Our target is a pyridoxamine 5'-phosphate oxidase family protein from Nitrososphaerota: MIQYLIDSDIPIRLACLSTSDWPAVVSLWYVYRGEKFYCATQNTAKIVKYLRCSPKCGFEIAGDRFPYRGIRGYGKASILKDKGEDILRLLVQKYFKGKETSRLYKLLLSEKHLQDEVAIEVAPVSMFEWDYKERMSDSV

We start from this minibinder of 87 residues: GIEKFLVKREIEGDDDTYYAILERVKKGDNYIYTLYFEILGKEYDLEMEAPESISIEDVLREFAEDIAQLILMMDGSEVSVKLTLLN

A model of the two together, with the target as the first chain:
Amino acid sequence: MIQYLIDSDIPIRLACLSTSDWPAVVSLWYVYRGEKFYCATQNTAKIVKYLRCSPKCGFEIAGDRFPYRGIRGYGKASILKDKGEDILRLLVQKYFKGKETSRLYKLLLSEKHLQDEVAIEVAPVSMFEWDYKERMSDSV
Amino acid sequence: GIEKFLVKREIEGDDDTYYAILERVKKGDNYIYTLYFEILGKEYDLEMEAPESISIEDVLREFAEDIAQLILMMDGSEVSVKLTLLN
């Protein structure tokens, strides 16, 4: 199941408390390393502000097609200002492999963009996996 | 010479309207298009070379897809972006 997540292009969905007390949900590209999820985004992003104020978050990586399967949990987010470029480079390697001449690839790696990129580290506290195909196929 | 167009950027669910500048320069049977725009207070540009047979509207649709992906990378928002020429 973890390998399924690593090999897919399904984003991680992060749920967190916004500054207006409404729950917020965002979708981010991620890499999974050292039993943690790493995303990259701009330091000015709303999600970065929210997680700095309230680092407890929920997360889910799940497909939107039958059979429904994925991973869900909750954990603690940390904003790593000095790791944004490193994580972004891993993300573009994962999602832009074979597309390194694309205009978006070049834009994401431009100095103007990189200078404000930060990493979001999500350390799971609780995590579980499901596969409804296996459960549904056994049901009568 | 350089042709310049004013472009409107709209994002589904966002009442704010943003403006961008599209430039194109002829290069043989192609045009070089450059879109200048702003996201989260940062000025960006994207460049594309396309045959004369490709409409400006098709070029803008490709740039709109790039901008939607950029917004996702910059702040985690999944959005639909529409770029429209203004006369």
């Amino acid at each position: 199941m973890i390998q399924y997540l690593i090999d897919s292009d399904i984003p991680i969905r992060l749920a967190c408390l916004s500054t207006s007390d409404w729950p917020a949900v965002v979708s981010l590209w991620y890499v999974y390393r050292g039993e943690k999820f790493y995303c990259a985004t701009q330091n000015t992003a709303k999600i970065v502000k929210y997680l700095r104020c309230s680092p407890k978050c929920g997360f889910e990586i799940a497909g939107d097609r039958f059979p429904y399967r994925g991973i869900r949990g909750y954990g603690k987010a940390s904003i790593l200002k000095d790791k944004g470029e490193d994580i972004l480079r891993l993300l573009v390697q994962k999602y832009f492999k074979g597309k390194e001449t694309s205009r978006l690839y070049k834009l994401l790696l431009s100095e103007k963009h990189l200078q404000d990129e930060v990493a979001i580290e999500v350390a799971p506290v609780s995590m579980f996996e499901w596969d409804y195909k296996e459960r549904m196929s056994d049901s009568v | 010479g350089i042709e310049k167009f004013l472009v409107k950027r709209e994002i589904e669910g966002d009442d704010d309207t943003y403006y961008a500048i599209l430039e194109r320069v002829k290069k043989g049977d192609n045009y070089i298009y450059t879109l200048y725009f702003e996201i989260l207070g940062k000025e960006y540009d994207l460049e594309m070379e396309a045959p004369e047979s490709i409409s400006i509207e098709d070029v803008l649709r490709e740039f709109a897809e790039d901008i939607a992906q950029l917004i996702l990378m910059m702040d985690g928002s999944e959005v639909s972006v529409k770029l429209t020429l203004l006369n």

On one side of the site, the target presents a helical surface where L104, L107 and L108 lie among R103, K112, H113 and D116. On the other are strands carrying S27, T41 and Q42, with W29 and A45 in adjoining loops. The binder lays its helix across the site, with L70 and M73 against the target's leucines and E62 and D66 forming salt bridges to the target's R103. Alongside, the binder's fourth strand contributes K42, Y44 and L46.

All the structures and outcomes here come from computational prediction, and none has been confirmed by experiment. Each round edits the best design so far and is compared with it.

We begin with L46Q, in the binder's fourth strand, and predicted binding is far weaker. The leucine rests against the target's R103 and L107. With glutamine, the binder can no longer be placed reliably on the target, so we have no new contacts to inspect. A polar amide is probably a poor partner for a leucine and the hydrocarbon stem of an arginine. We keep the starting design.

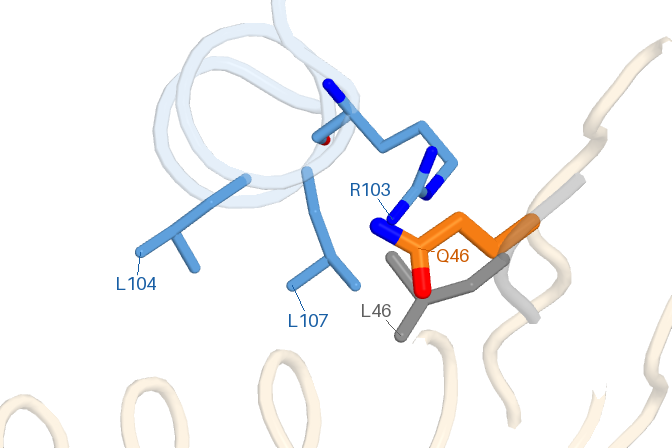
L46Q near the target's R103, L104 and L107, with the old side chain gray, the new one orange and target residues blue. Each close-up shows one of several predicted models, with close polar atoms joined by dashes; the description keeps to bonds found in a majority of the models.

Round two tries M48L/Q69L, and the design is predicted to bind better. In the fourth strand, L48 settles against the target's R103, which the methionine only grazed. In the helix, L69 meets the target's W29 and L104 as the glutamine did, but offers them a wholly nonpolar surface. Either edit could account for the gain, which comes even though the binder's M74 and D75 lose backbone hydrogen bonds to the target's T41. Both go forward.

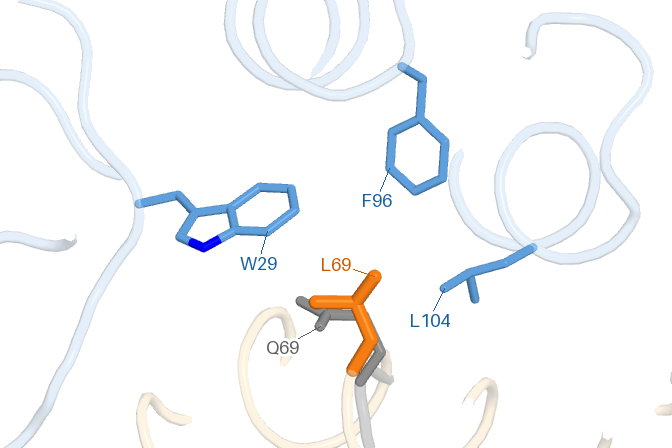
Q69L beside the target's W29, F96 and L104.

With Y18K, in the second strand, the modelled interface improves. Neither tyrosine nor lysine has a lasting contact with the target here, and elsewhere the binder's E78 loses a salt bridge to the target's R13. The contacts do not explain the gain, but K18 joins the best design so far.

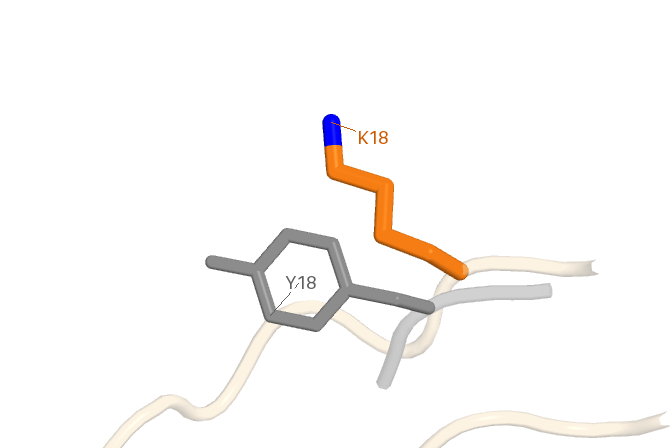
Y18K, with no target residue close enough to be drawn.

Round four is D75S, at the end of the helix, and predicted binding is weaker. Aspartate sits against the target's A45, whereas the shorter serine only brushes A45 and its neighbours, so lost packing is a plausible cause. Farther off, the binder's M74 gains packing with the target's H113, while the binder's D66 loses its packing with the target's R103. The aspartate stays.

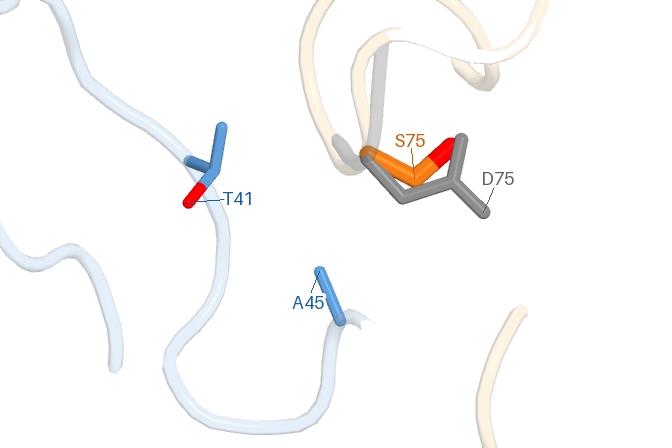
D75S next to the target's T41 and A45.

Next comes L69Y, in the helix, and the modelled interface deteriorates sharply. Leucine touches both W29 and L104 on the target; tyrosine holds on to L104 alone. The binder's neighbouring L70 also loses its contact with that leucine, and a restored backbone hydrogen bond from M74 to the target's T41 does not compensate. The large, hydroxyl-tipped ring seems to fit this space badly, and we keep L69.

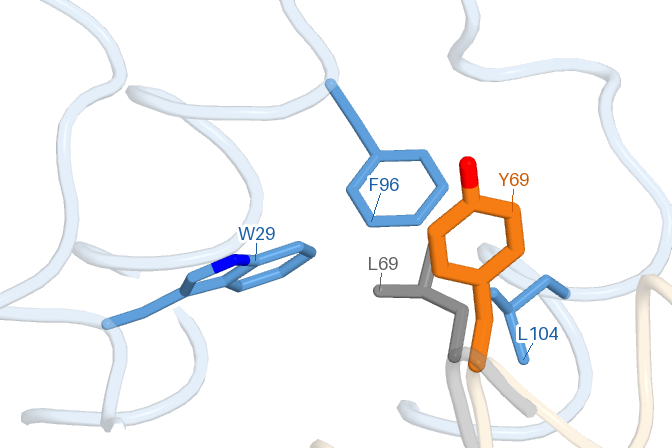
L69Y among the target's W29, F96 and L104.

One helical turn along, L72F gives stronger predicted binding. Leucine reaches just S27 on the target, while phenylalanine spreads over S27, L28 and W29. That broader coverage apparently outweighs what the binder gives up at the target's S27, namely a hydrogen bond between backbones from G76 and packing from E78. Notice how differently an aromatic ring fares at positions only a turn apart. F72 is carried forward.

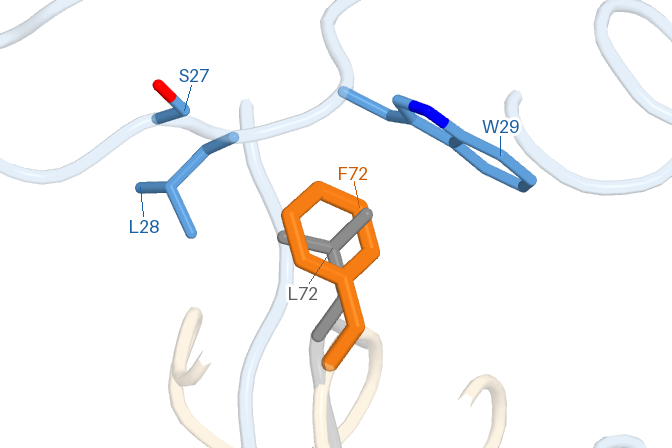
L72F alongside the target's S27, L28 and W29.

Round seven combines K42R/L46D/E47Q/L70I, and this design is predicted to bind far worse. Beforehand, the fourth strand's K42 forms a salt bridge with the target's D116, L46 lies against the target's R103 and L107, and E47 skims that arginine. In the helix, L70 covers the target's L104 and L107. Afterwards, no dependable arrangement of the complex emerges. Given round one, a charge at binder position 46 is a natural suspect, though we cannot separate it from the other edits. All are dropped.

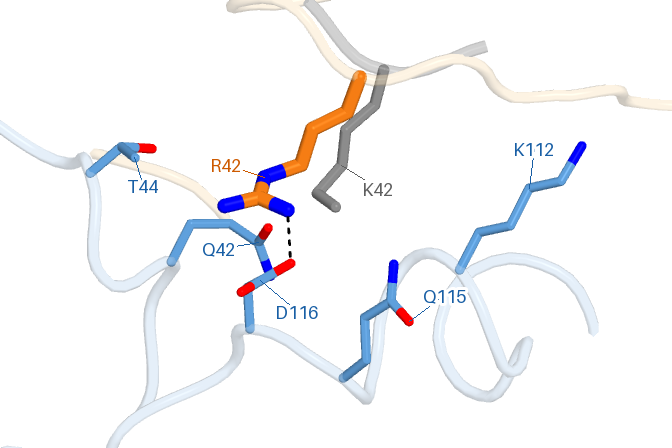
K42R with the target's Q42, T44, K112, Q115 and D116.

Under Y44L/E47R/F63L/L69I, the modelled interface deteriorates. In the fourth strand, L44 still touches the target's L107 but lacks tyrosine's packing and hydrogen bond with H113, and R47 stays as marginal to the target's R103 as glutamate was. In the helix, L63 hardly reaches that arginine, which phenylalanine leaned on. I69 retains the target's L104 but loses W29 and F96. Thinner packing at several places probably adds up, with no single edit identifiable as the cause. We keep none of them.

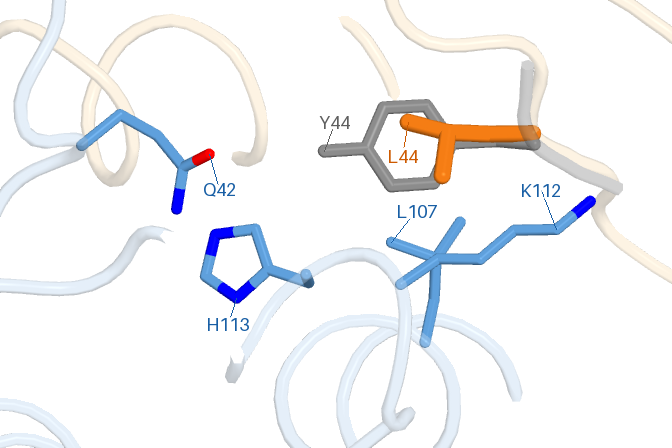
Y44L near the target's Q42, L107, K112 and H113.

Round nine returns to D75S, now with F72 present, and the design is again predicted to bind worse. Aspartate's packing against the target's A45 gives way to glancing contacts with V26, T41, A45 and I47. Nothing else shifts this time, which supports a local cost from shortening the side chain. The edit is set aside.

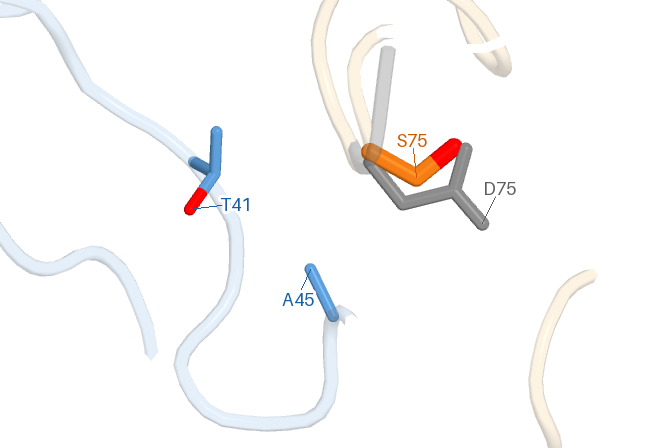
D75S with the target's T41 and A45.

At the start of the fourth strand, K42Y weakens predicted binding. Lysine both lies against the target's D116 and pairs with its negative charge. Tyrosine offers that aspartate a hydrogen bond instead, and a neutral hydroxyl appears to be an inadequate substitute for the salt bridge and packing together. K42 remains.

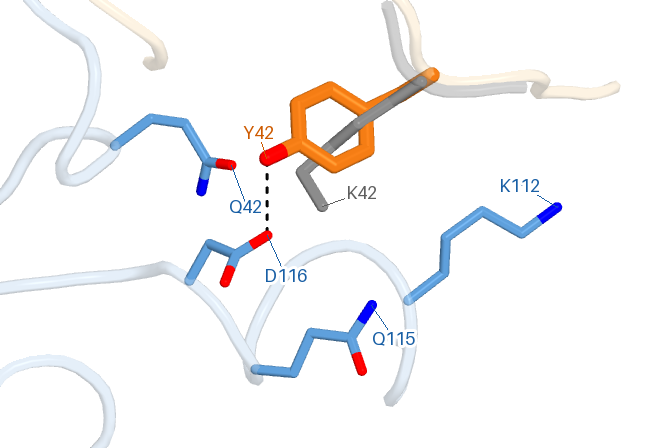
K42Y beside the target's Q42, K112, Q115 and D116.

Round eleven tries D75Y, and the modelled interface deteriorates. From the end of the helix, tyrosine touches more of the target than aspartate does, adding Q42 and T44 to A45. In the binder's fourth strand, however, K42 loses packing with the target's D116, and Y44 loses its hydrogen bond to the target's H113. The ring may win its contacts by disturbing the fit nearby, and we leave it behind.

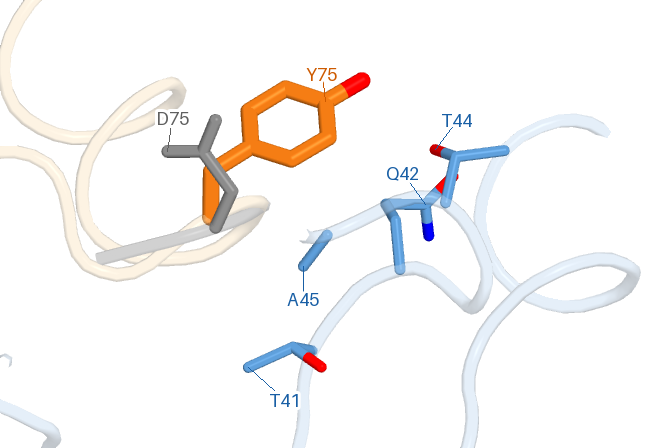
D75Y near the target's T41, Q42, T44 and A45.

Now we take D29N/E47P/I67L/D75S, and predicted binding is stronger. Binder positions 29, in a loop, and 67, in the helix, have no persistent target contact before or after. P47 skims the target's R103 as glutamate did, and S75 once more loosens the contact with the target's A45.

The new contacts arise in and around the fourth strand. The binder's L40 now rests on the target's Q42, and the binder's K42 hydrogen bonds to that same glutamine. The binder's L46 trades the target's L107 for L104, while Y44 loses its hydrogen bond to the target's H113. Proline restricts the backbone and might reposition this strand, but no round isolates it. Since D75S alone weakens predicted binding, it may simply be riding along. The whole set goes forward.

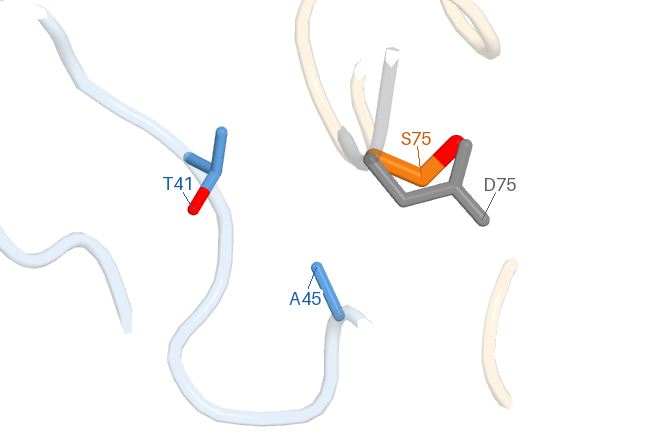
D75S beside the target's T41 and A45.

Round thirteen, E65A, leaves predicted binding about the same. Although this position is in the helix, neither glutamate nor alanine engages the target steadily, which is probably why removing the charge matters so little. The best design so far stands.

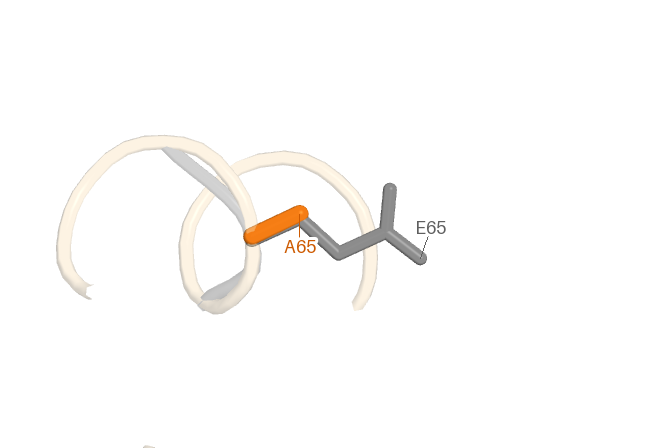
E65A, with no target residue near enough to show.

With R9Q, in the first strand, the design is predicted to bind worse. Neither side chain makes sustained contact with the target, yet the binder's helix is affected: E62 loses its salt bridge to the target's R103, and L69 and M73 both lose the target's F96. The binder's L46 does regain the target's L107. Arginine might help set the binder's shape, though its contacts do not show how. We retain R9.

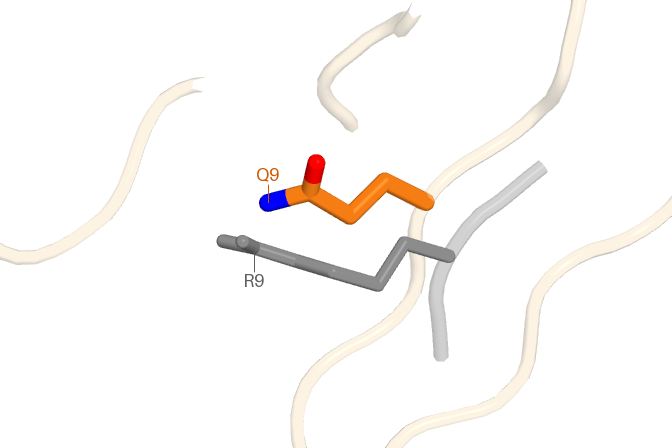
R9Q, with no target residue within drawing distance.

In the loop after the helix, S77D makes no appreciable difference to the modelled interface. Serine has no stable partner on the target, and aspartate only grazes the target's K46. The charges are complementary, but presumably meet too loosely to matter. The edit is not adopted.

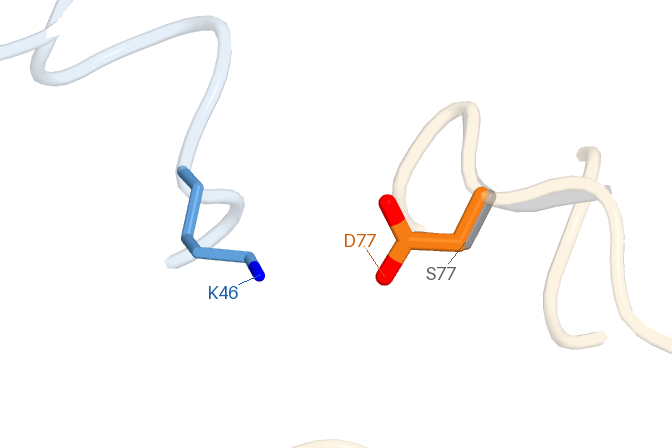
S77D next to the target's K46.

Round sixteen pairs T17I/E65A, and the design is predicted to bind about as well as before. The loop position 17 and the helix position 65 both become nonpolar, but neither holds a contact with the target in its old or new form. We take neither edit.

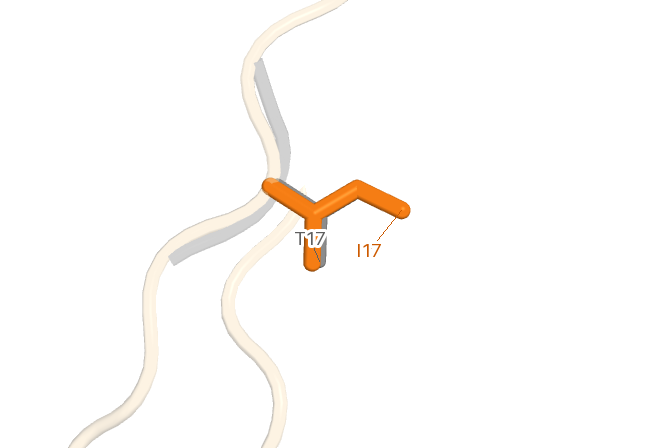
T17I, with no target residue close enough to appear.

For T17I alone, predicted binding is essentially unchanged. Isoleucine, like threonine, finds no regular partner on the target. Together with round thirteen, this argues against the paired edits having hidden opposing effects. T17 stays.

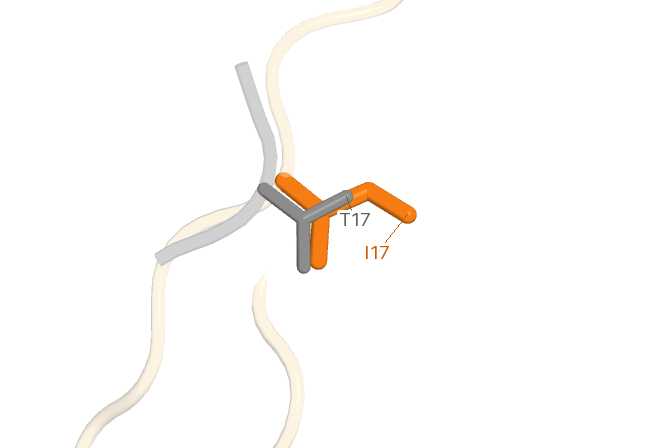
T17I, without any target residue near enough to draw.

Round eighteen is G76A, just past the helix, and the modelled interface holds about level. Glycine brushes the target's V26, S27 and L28, while alanine's methyl group settles against V26 and L28. The binder's K42 also gains packing with the target's K112, and its M73 and M74 gain backbone hydrogen bonds to the target's T41. Why these additions bring no benefit is unclear from the contacts, and we keep glycine.

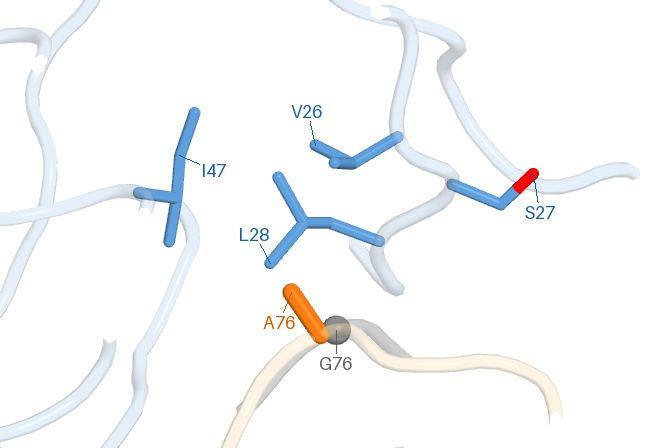
G76A among the target's V26, S27, L28 and I47.

The best design overall is therefore the one from round twelve. It carries Y18K/D29N/E47P/M48L/I67L/Q69L/L72F/D75S and is predicted to bind far better than the start, with a confidently modelled interface.

Here is its sequence: GIEKFLVKREIEGDDDTKYAILERVKKGNNYIYTLYFEILGKEYDLPLEAPESISIEDVLREFAEDLALLIFMMSGSEVSVKLTLLN

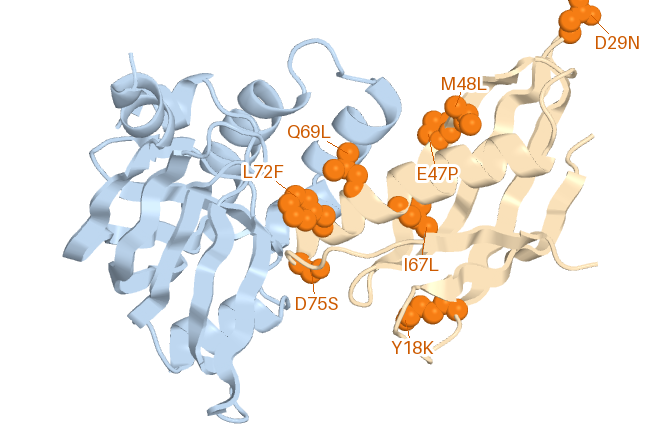
The whole final complex, with the target pale blue, the binder pale orange and the side chains that differ from the start as orange spheres.

So what does this target want from a binder? The predictions favor a nonpolar helix face, with the binder's L69, L70 and M73 covering the target's W29, F96, L104, L107 and L108. Leucine fares best of the residues tried at 69, while at 72 phenylalanine is preferred, lying across the target's S27 to W29. The binder's M74 adds packing and a backbone pairing with the target's Q42. From the binder's strands, F37, Y44, L46 and L48 supply aromatic and aliphatic surface against the target's R103, L104 and L107.

Around that core, the predictions favor matching charges and hydrogen bonds: lysine at binder position 42 for the target's D116 and Q42, acidic residues at 62 and 66 for the target's R103, and E78 for the target's S27. Of these, only the lysine is tested directly.

They disfavor a polar side chain at binder position 46, tyrosine at 42, 69 or 75, and serine at 75 as a lone edit. Away from the interface, they prefer the binder's R9 and K18, for reasons the contacts leave open. And as D75Y and G76A show, touching more of the target is not enough by itself to strengthen predicted binding.